Designing an antibody against the RNA-binding domain of fly Adar

The target was a double-stranded RNA-binding domain (DRBM) from Drosophila melanogaster Adar, an editase that converts adenosine to inosine in RNA. The site lay mostly on its helices, where positively charged side chains bordered a hydrophobic patch.

Target sequence: QPKNTVAMLNELRHGLIYKLESQTGPVHAPLFTISVEVDGQKYLGQGRSKKVARIEAAATALRSFIQ

Starting antibody Fv: VH: EVQLVESGGGLVQPGGSLRLSCAASGFTFSKYDMNWVRQAPGKGLEWVGEIEDELDGSTTHYAESVKGRFTISRDDSKNSLYLQMNSLKTEDTAVYYCAREPDYFVEPSAEGFGLDPWGQGTTVTVSS VL: DIVMTQTPLSLSVTPGQPASISCKSSQSLSYDIGGYLLNWVLQKPGQSPQRLIYEGSNRVSGVPDRFSGSGSGTDFTLKISRVEAEDVGVYYCMQDLHHVTFGQGTKLEIK

Here is the predicted structure of the unmutated complex.
């Protein structure tokens, strides 16, 4: 089975830093926005958990290498 | 070698309190989310709660069955995870495990997310 | 909470024969591009749980290749191609997408 988005991005770039940009919505149903900077460009992801938001940010960044 | 060792289990009466500890070694404890999972006699595994790593503010989350009665904390300087259990009920009788969440964002070579490793467990018996 | 439902709850297998365990989730365990936050865990008699499979189909290092995971979305399967005596225990699926929840467990016995 293919690797997930984060594993793929980590193979392309090491030492990436993920930063929590915001947490909105009610405490019981939060929405997290997380960024990752790759080659000077910031990419955003959102999710119901910080884990999902980080995965989404990595996916957004990875799409930049595919195109 | 990554190790987790729980302690503090024992016999307690309904309505009582007990504090469990989990000693961690072999990894940078402050960088990892940590979890408590319990198993009642003859039953399956039940997630109790988690505490996020230091960088994420050590935020806690709990199963509905324990919310308001249990408190998870960590002391990163002592590589220790704690579970304070108050207002104990007979249905809280279980073996309590601590478990680490591996994380690609902490270690790029991690084998996914999940719970790994687990401690050996400590037994809590809530009985009159 | 995401509900995890395992079938069967008990399995009795002749050594050398295959075994198959099904796990269904109440919500998709997909995140973004085809990743699944689904683990399989084994608890051998008298031992702590140990992780076997991560992300639906990837074996943890040291896990024998007779164990395989498959599935997508809400439906996942753990297969053991040839059951051995040391495979006895209770198998749990667990999701890690939105706080951990476990299936009820499947007890594997040798007959």
């Amino acid at each position: 089975q293919p690797k997930n988005t984060v594993a793929m991005l980590n193979e392309l770039r090491h030492g990436l830093i993920y930063k929590l940009e915001s947490q909105t919505g009610p405490v019981h149903a939060p929405l997290f926005t997380i960024s990752v900077e790759v080659d000077g460009q910031k990419y955003l992801g959102q999710g119901r958990s910080k884990k999902v938001a980080r995965i989404e940010a990595a996916a957004t960044a990875l799409r930049s290498f595919i195109q | 070698e990554v190790q987790l060792v729980e302690s503090g289990g024992g016999l307690v009466q309904p309505g009582g309190s007990l504090r469990l500890s989990c000693a961690a070694s072999g990894f940078t404890f402050s960088k990892y989310d940590m979890n408590w999972v319990r198993q009642a006699p003859g039953k399956g595994l039940e997630w109790v709660g988690e505490i996020e790593d230091e960088l994420d503010g050590s935020t806690t989350h709990y199963a509905e069955s324990v919310k308001g009665r249990f408190t998870i904390s960590r002391d990163d300087s002592k590589n220790s995870l704690y579970l304070q259990m108050n207002s104990l009920k007979t249905e809280d009788t279980a073996v309590y495990y601590c478990a680490r969440e591996p994380d690609y964002f902490v270690e790029p070579s991690a084998e996914g997310f999940g719970l790994d490793p687990w401690g050996q467990g400590t037994t809590v018996t809530v009985s009159s | 909470d995401i509900v995890m439902t395992q079938t069967p709850l008990s399995l009795s297998v002749t050594p050398g024969q295959p075994a198959s365990i099904s796990c269904k989730s109440s919500q998709s365990l997909s995140y973004d591009i085809g990743g699944y936050l689904l683990n399989w865990v084994l608890q051998k008699p008298g031992q702590s749980p140990q992780r076997l499979i991560y992300e639906g189909s990837n074996r943890v290092s040291g896990v024998p290749d007779r164990f395989s995971g498959s599935g997508s979305g809400t439906d996942f399967t753990l297969k053991i191609s040839r059951v051995e005596a040391e495979d006895v225990g209770v198998y749990y699926c667990m999701q890690d997408l939105h706080h951990v929840t476990f299936g009820q467990g499947t007890k594997l016995e040798i007959k």

The structures and outcomes here were all computed, not measured. Numbering runs sequentially along each chain. Antibody residues are marked heavy or light, and unmarked residues belong to the target. Each mutant was built from and compared with the best design so far, called the reference.

In the starting model, heavy Glu52, heavy Asp56, heavy Glu101 and light Asp96 formed salt bridges with a basic cluster of Lys50, Lys51 and Arg54. Aromatic rings from CDR-H3 and CDR-L1 covered Val6 and Ile55.

The first mutant changed heavy proline 102 to leucine, heavy glutamate 107 to aspartate, light tyrosine 31 to phenylalanine and light leucine 97 to methionine. Honestly, it looked like a wash in the prediction, and the reference stayed. Neither heavy position engaged the target before or after. Light Phe31 kept the Ile55 contact and added Asn4, while light Met97 turned glancing contacts into packing against Val52 and a backbone hydrogen bond to Ser49. The extra contacts brought no evident benefit.

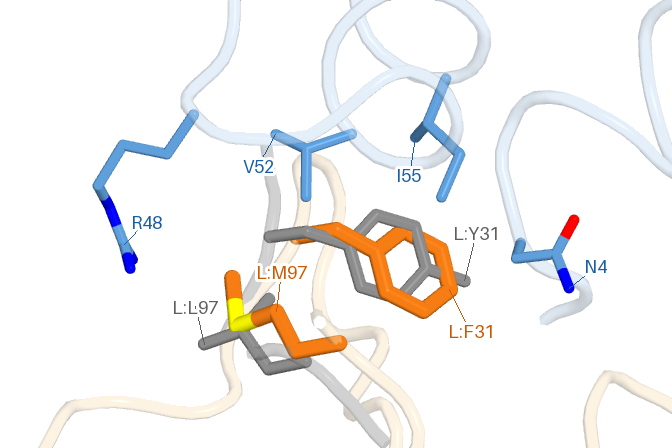
Light leucine 97 to methionine and light tyrosine 31 to phenylalanine, with old side chains gray, new ones orange, and target Asn4, Arg48, Val52 and Ile55 blue. Throughout, dashed lines are the polar contacts of just the one model drawn; the description keeps to bonds found in a majority of the models.

Next came light aspartate 32 to serine with light histidine 98 to tyrosine. I'd call the pair a predicted winner for binding, and it became the reference. Light Asp32, in CDR-L1, had paired with Arg63 but sat near the like charge of Glu56, whereas neutral serine hydrogen-bonded to both. In CDR-L3, light Tyr98 rested against Arg48, which histidine had only grazed, and hydrogen-bonded to the His28 backbone. Either relief of repulsion or tyrosine's longer reach could have helped.

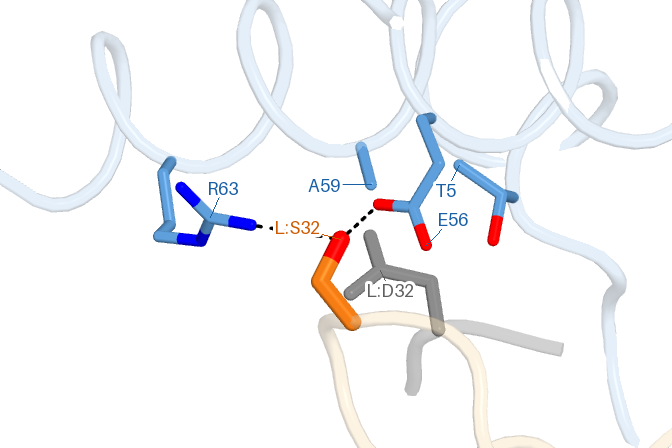
Light aspartate 32 to serine, with target Thr5, Glu56, Ala59 and Arg63.

Within the binder, changing heavy phenylalanine 105 to leucine and light tyrosine 98 to histidine decreased predicted affinity. Heavy Phe105, in CDR-H3, had spanned Val6, Tyr18, Arg54, Ile55 and Ala58. Leucine lost Ile55 and Ala58, light His98 held Arg48 but missed His28, and the pose shifted. A broad ring probably covered this patch better, though the mutations were not separated.

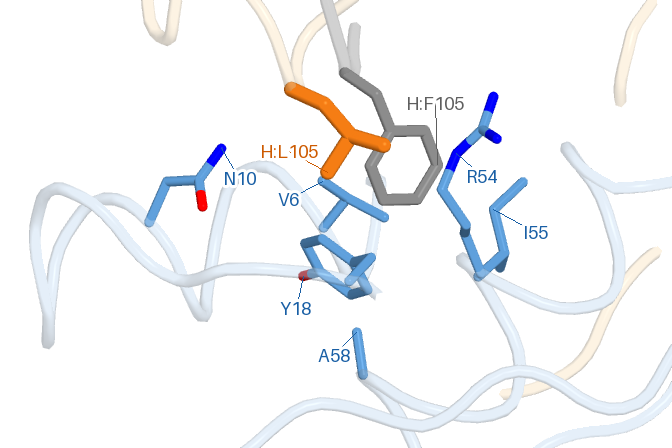
Heavy phenylalanine 105 to leucine, with target Val6, Tyr18, Arg54, Ile55 and Ala58.

Another mutant combined light tyrosine 31 to tryptophan with light tyrosine 98 to histidine. Honestly, this looked like a large step backward in the model. Light Trp31 reached Asn4 and Val6 as well as Ile55, but light His98 lost the His28 and Arg48 contacts. The pose moved, and heavy Phe113 came off Ile55. The bulkier ring may have gained its contacts at the expense of the surrounding fit.

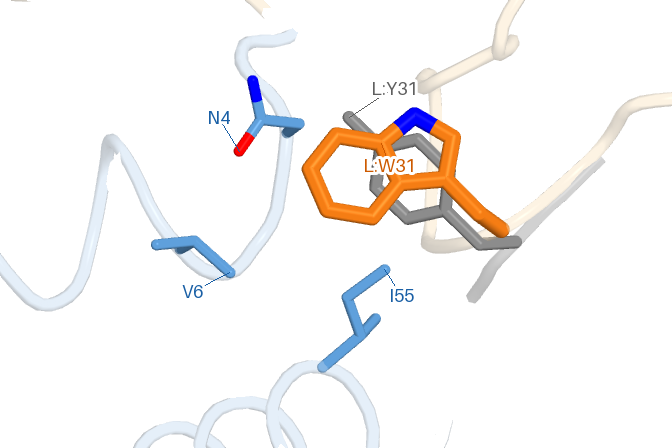
Light tyrosine 31 to tryptophan, with the old binder laid onto the new pose beside target Asn4, Val6 and Ile55.

Light glycine 35 to asparagine was tried alone. I'd call it neutral for predicted binding, and it was not kept. Neither residue at this CDR-L1 position made steady contact. Elsewhere, new packing against Ile55, Val52 and Arg48 may have offset the loss of light Ser32's hydrogen bonds.

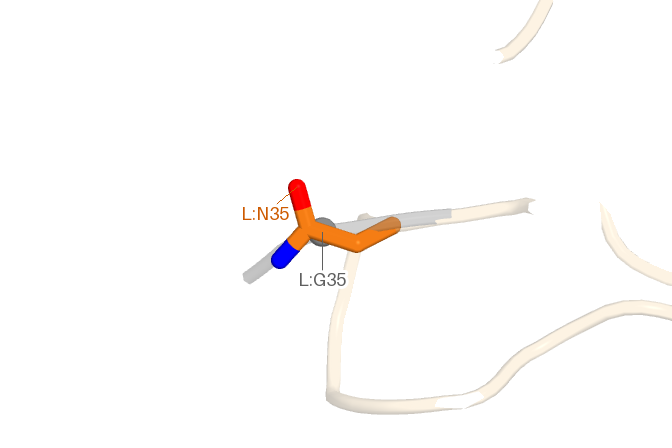
Light glycine 35 to asparagine, with no target residue close enough to draw.

Changing light tyrosine 31 to tryptophan, light leucine 37 to phenylalanine, light aspartate 96 to asparagine and light tyrosine 98 to histidine increased the binder's predicted affinity, and all four were carried forward. In a shifted pose, light Trp31 lay against Asn4 and Ile55. Light Phe37, also in CDR-L1, pressed against Lys51 and Ile55, which leucine had only brushed. Light Asn96 gave up the salt bridge to Lys51 but kept the backbone hydrogen bond, and light His98 again let go of the target.

This design differed from the earlier tryptophan mutant only by light Phe37 and light Asn96, so one or both made the difference. Perhaps the added ring supported the pose that tryptophan favored.

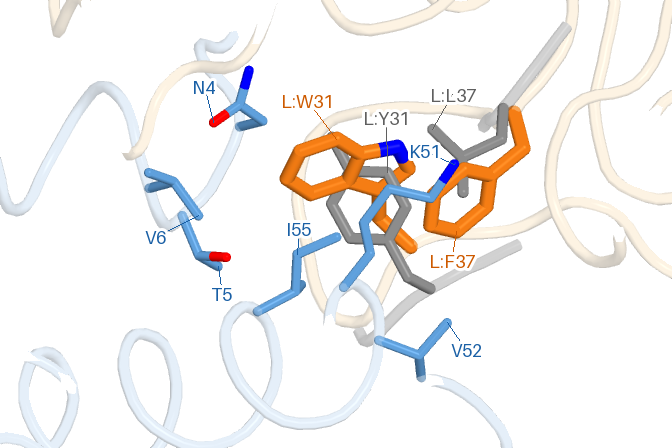
Light tyrosine 31 to tryptophan and light leucine 37 to phenylalanine, with the old binder laid onto the new pose beside target Asn4, Val6, Lys51 and Ile55.

The next mutant took heavy proline 108 to glutamine, light tryptophan 31 to serine and light phenylalanine 37 to aspartate. Honestly, the prediction looked far worse. Heavy Gln108 went beyond proline's contact with Asn10, hydrogen-bonding to it and to the backbone of Arg13, Gly15 and Leu16. But both light positions lost contact, the pose shifted, and heavy Glu52 and heavy Asp56 released Lys50. Small polar side chains were probably poor substitutes for rings over the hydrophobic Ile55.

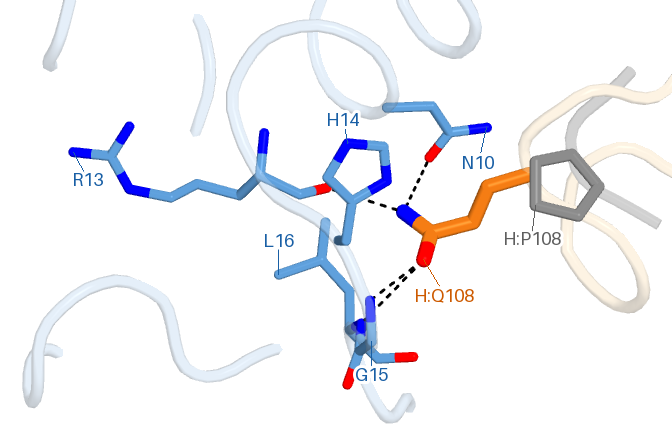
Heavy proline 108 to glutamine, with target Asn10, Arg13, His14, Gly15 and Leu16.

Then came light tryptophan 31 to phenylalanine, light serine 32 to aspartate, light phenylalanine 37 to leucine and light histidine 98 to tyrosine. I'd call this set a loser for modelled binding. Light Phe31 still met Asn4 and Ile55, light Asp32 traded a hydrogen bond with Glu56 for bonds with Thr5, and light Tyr98 reached Arg48. Light Leu37, however, lost Lys51 and scarcely reached Ile55. Thinner hydrophobic cover was a plausible cause.

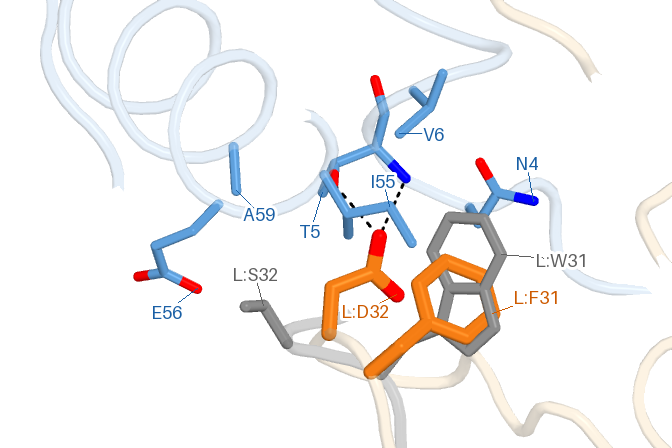
Light tryptophan 31 to phenylalanine and light serine 32 to aspartate, with target Asn4, Thr5, Ile55 and Glu56.

Within the binder, changing heavy aspartate 33 to tyrosine, light glycine 35 to asparagine and light leucine 97 to glutamine raised computed affinity, giving a new reference. Light Asn35, where glycine had made no contact, hydrogen-bonded to Gln1 and the Pro2 backbone and leaned on Asn4. Heavy Tyr33, in CDR-H1, came just within reach of Lys50 and Arg54, and light Gln97 skimmed Val52 as leucine had. The same asparagine had found no partner earlier, so the intervening pose change may have brought it near the target's N-terminal loop. Its share of the gain was not isolated.

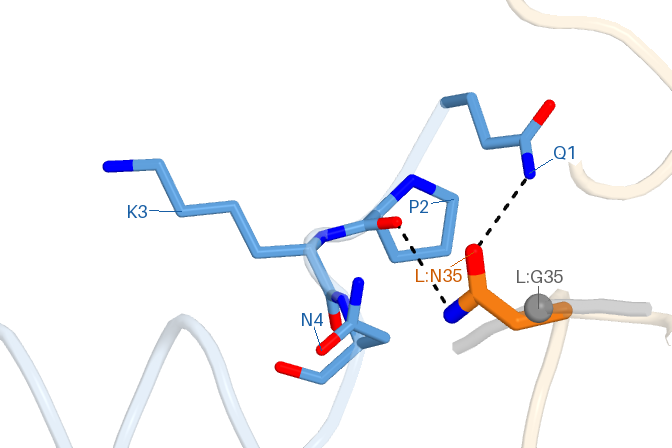
Light glycine 35 to asparagine, with target Gln1, Pro2, Lys3 and Asn4.

Light serine 32 to aspartate followed on its own. Honestly, it looked like a slight predicted improvement, enough to become the reference. Serine had only grazed Thr5, whereas aspartate hydrogen-bonded to its side chain and backbone and nestled against it and Asn4. This restored the starting residue in a different setting, where the carboxylate presumably did better beside hydrogen-bond donors than it had beside Glu56.

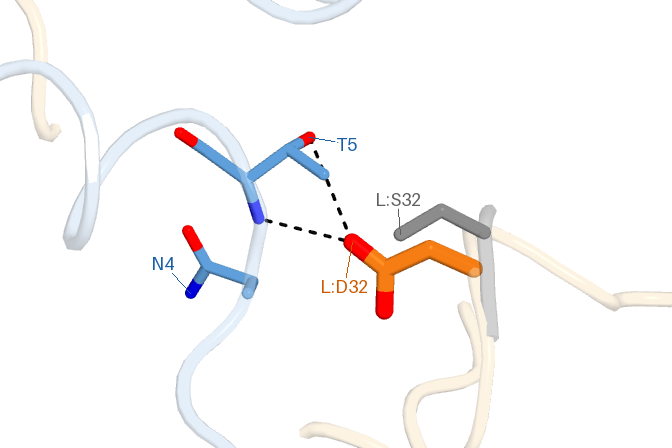
Light serine 32 to aspartate, with target Asn4 and Thr5.

Another mutant changed heavy proline 102 to leucine, light tryptophan 31 to phenylalanine, light histidine 98 to aspartate and light valine 100 to proline. I'd call it a loser for predicted binding. The smaller light Phe31 kept Asn4 and Ile55 but lost Val6. Light Asp98 dropped histidine's hydrogen bond and packing with Arg48, forming no salt bridge despite its opposite charge. The other two positions made no steady contact, although exchanging prolines could have altered loop shapes.

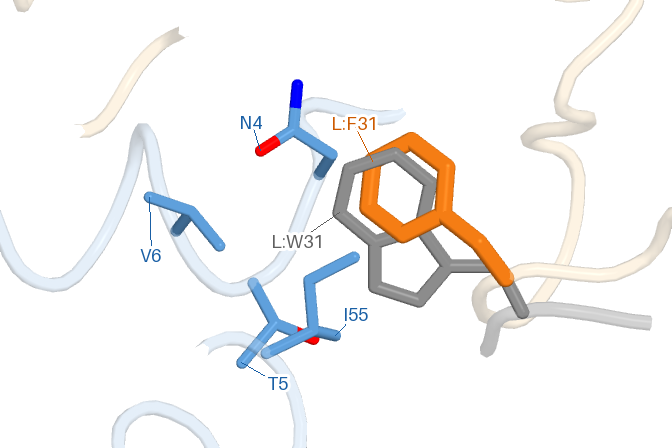
Light tryptophan 31 to phenylalanine, with target Asn4, Thr5, Val6 and Ile55.

Changing heavy glutamate 54 to lysine and light isoleucine 33 to proline lowered the binder's expected affinity. The direct contacts did not explain it, since the heavy position stayed off the target and the light one still only brushed Pro2. Neighboring light Asp32 did lose its packing against Asn4 and Thr5. Proline may have strained CDR-L1, or lysine may have suited this basic site poorly.

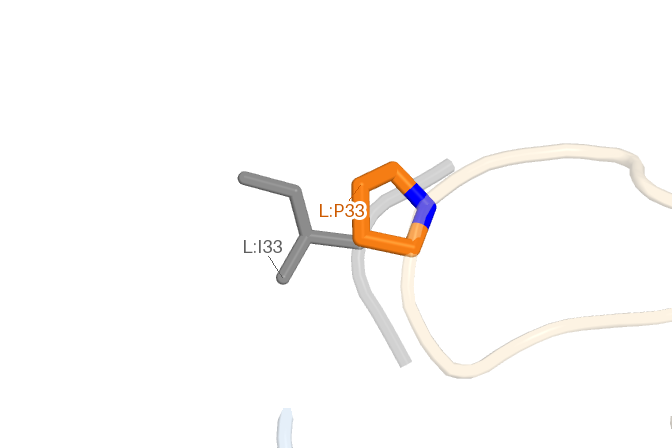
Light isoleucine 33 to proline, with no target residue near enough to show.

Heavy aspartate 53 to serine, in CDR-H2, honestly looked like a wash in the model, and the reference stayed. Neither side chain held the target. Elsewhere, hydrogen bonds to Lys3 and Lys51 appeared while some packing against Ile55 and Arg48 disappeared, perhaps an even trade.

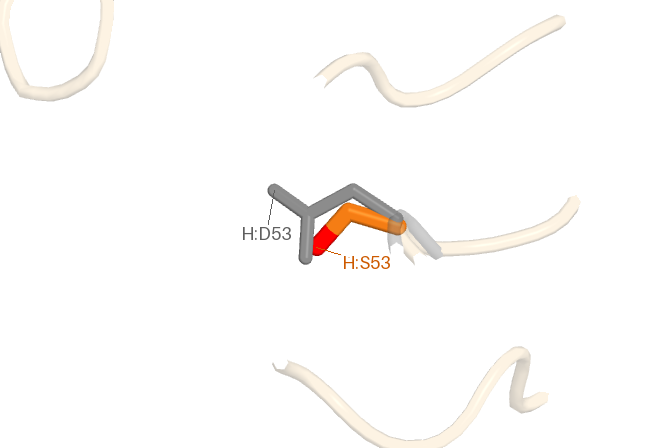
Heavy aspartate 53 to serine, with no target residue close enough to draw.

Heavy phenylalanine 105 to tyrosine came with heavy proline 108 to threonine and light phenylalanine 37 to leucine. I'd call this a predicted loser by a wide margin. The old residues had covered Val6, Asn10, Tyr18, Arg54 and Ile55. The mutant could not be placed reliably on the target, so there were no new contacts to interpret, and no single mutation could be blamed.

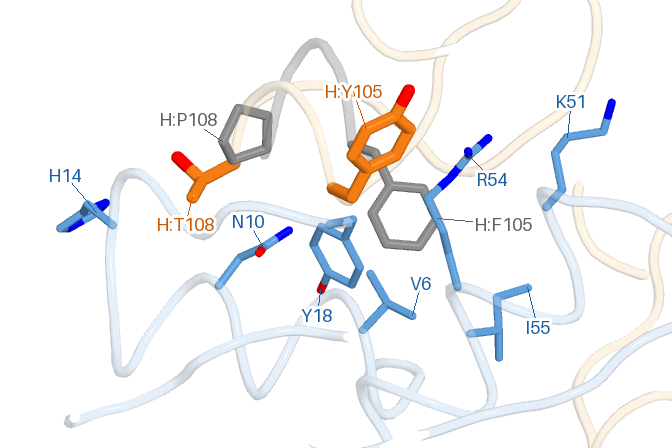
Heavy phenylalanine 105 to tyrosine and heavy proline 108 to threonine, with target Val6, Asn10, Tyr18, Arg54 and Ile55.

The best design overall came from the lone light serine 32 to aspartate mutation, and it was predicted to bind far better than the start. It carried heavy Tyr33 and light Trp31, Asn35, Phe37, Asn96 and Gln97, with light positions 32 and 98 back at their original residues.

Final antibody Fv: VH: EVQLVESGGGLVQPGGSLRLSCAASGFTFSKYYMNWVRQAPGKGLEWVGEIEDELDGSTTHYAESVKGRFTISRDDSKNSLYLQMNSLKTEDTAVYYCAREPDYFVEPSAEGFGLDPWGQGTTVTVSS VL: DIVMTQTPLSLSVTPGQPASISCKSSQSLSWDIGNYFLNWVLQKPGQSPQRLIYEGSNRVSGVPDRFSGSGSGTDFTLKISRVEAEDVGVYYCMQNQHHVTFGQGTKLEIK

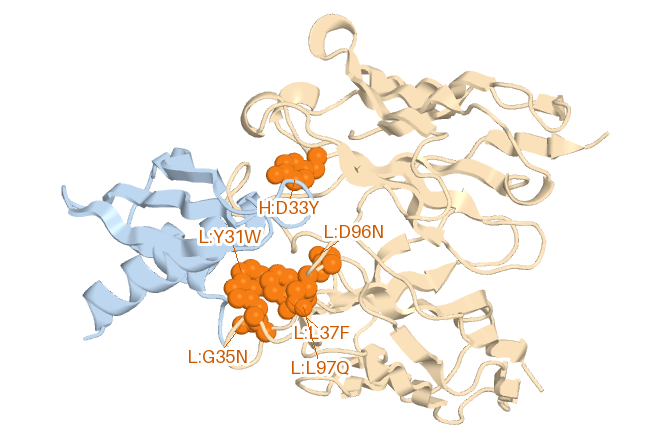
The whole final complex, with the target pale blue, the binder pale orange and side chains that differ from the start as orange spheres.

The predictions favored aromatic cover over the Val6 and Ile55 patch, supplied by heavy Tyr104, Phe105 and Phe113 and by light Trp31 and Phe37, with heavy Pro108 against target Asn10. The tryptophan did well only alongside light Phe37 and light Asn96. Acids at heavy positions 52, 56 and 101 met Lys50, Arg54 and Lys51. At the rim, the favored design offered hydrogen-bonding side chains: light Asp32 for Thr5, light Asn35 for the N-terminal loop and light His98 for Arg48. The predictions disfavored mutants that shrank the central rings, even when they gained hydrogen bonds elsewhere. More tentatively, they argued against an acid beside Glu56, and against pairing a lysine at heavy 54 with a proline at light 33.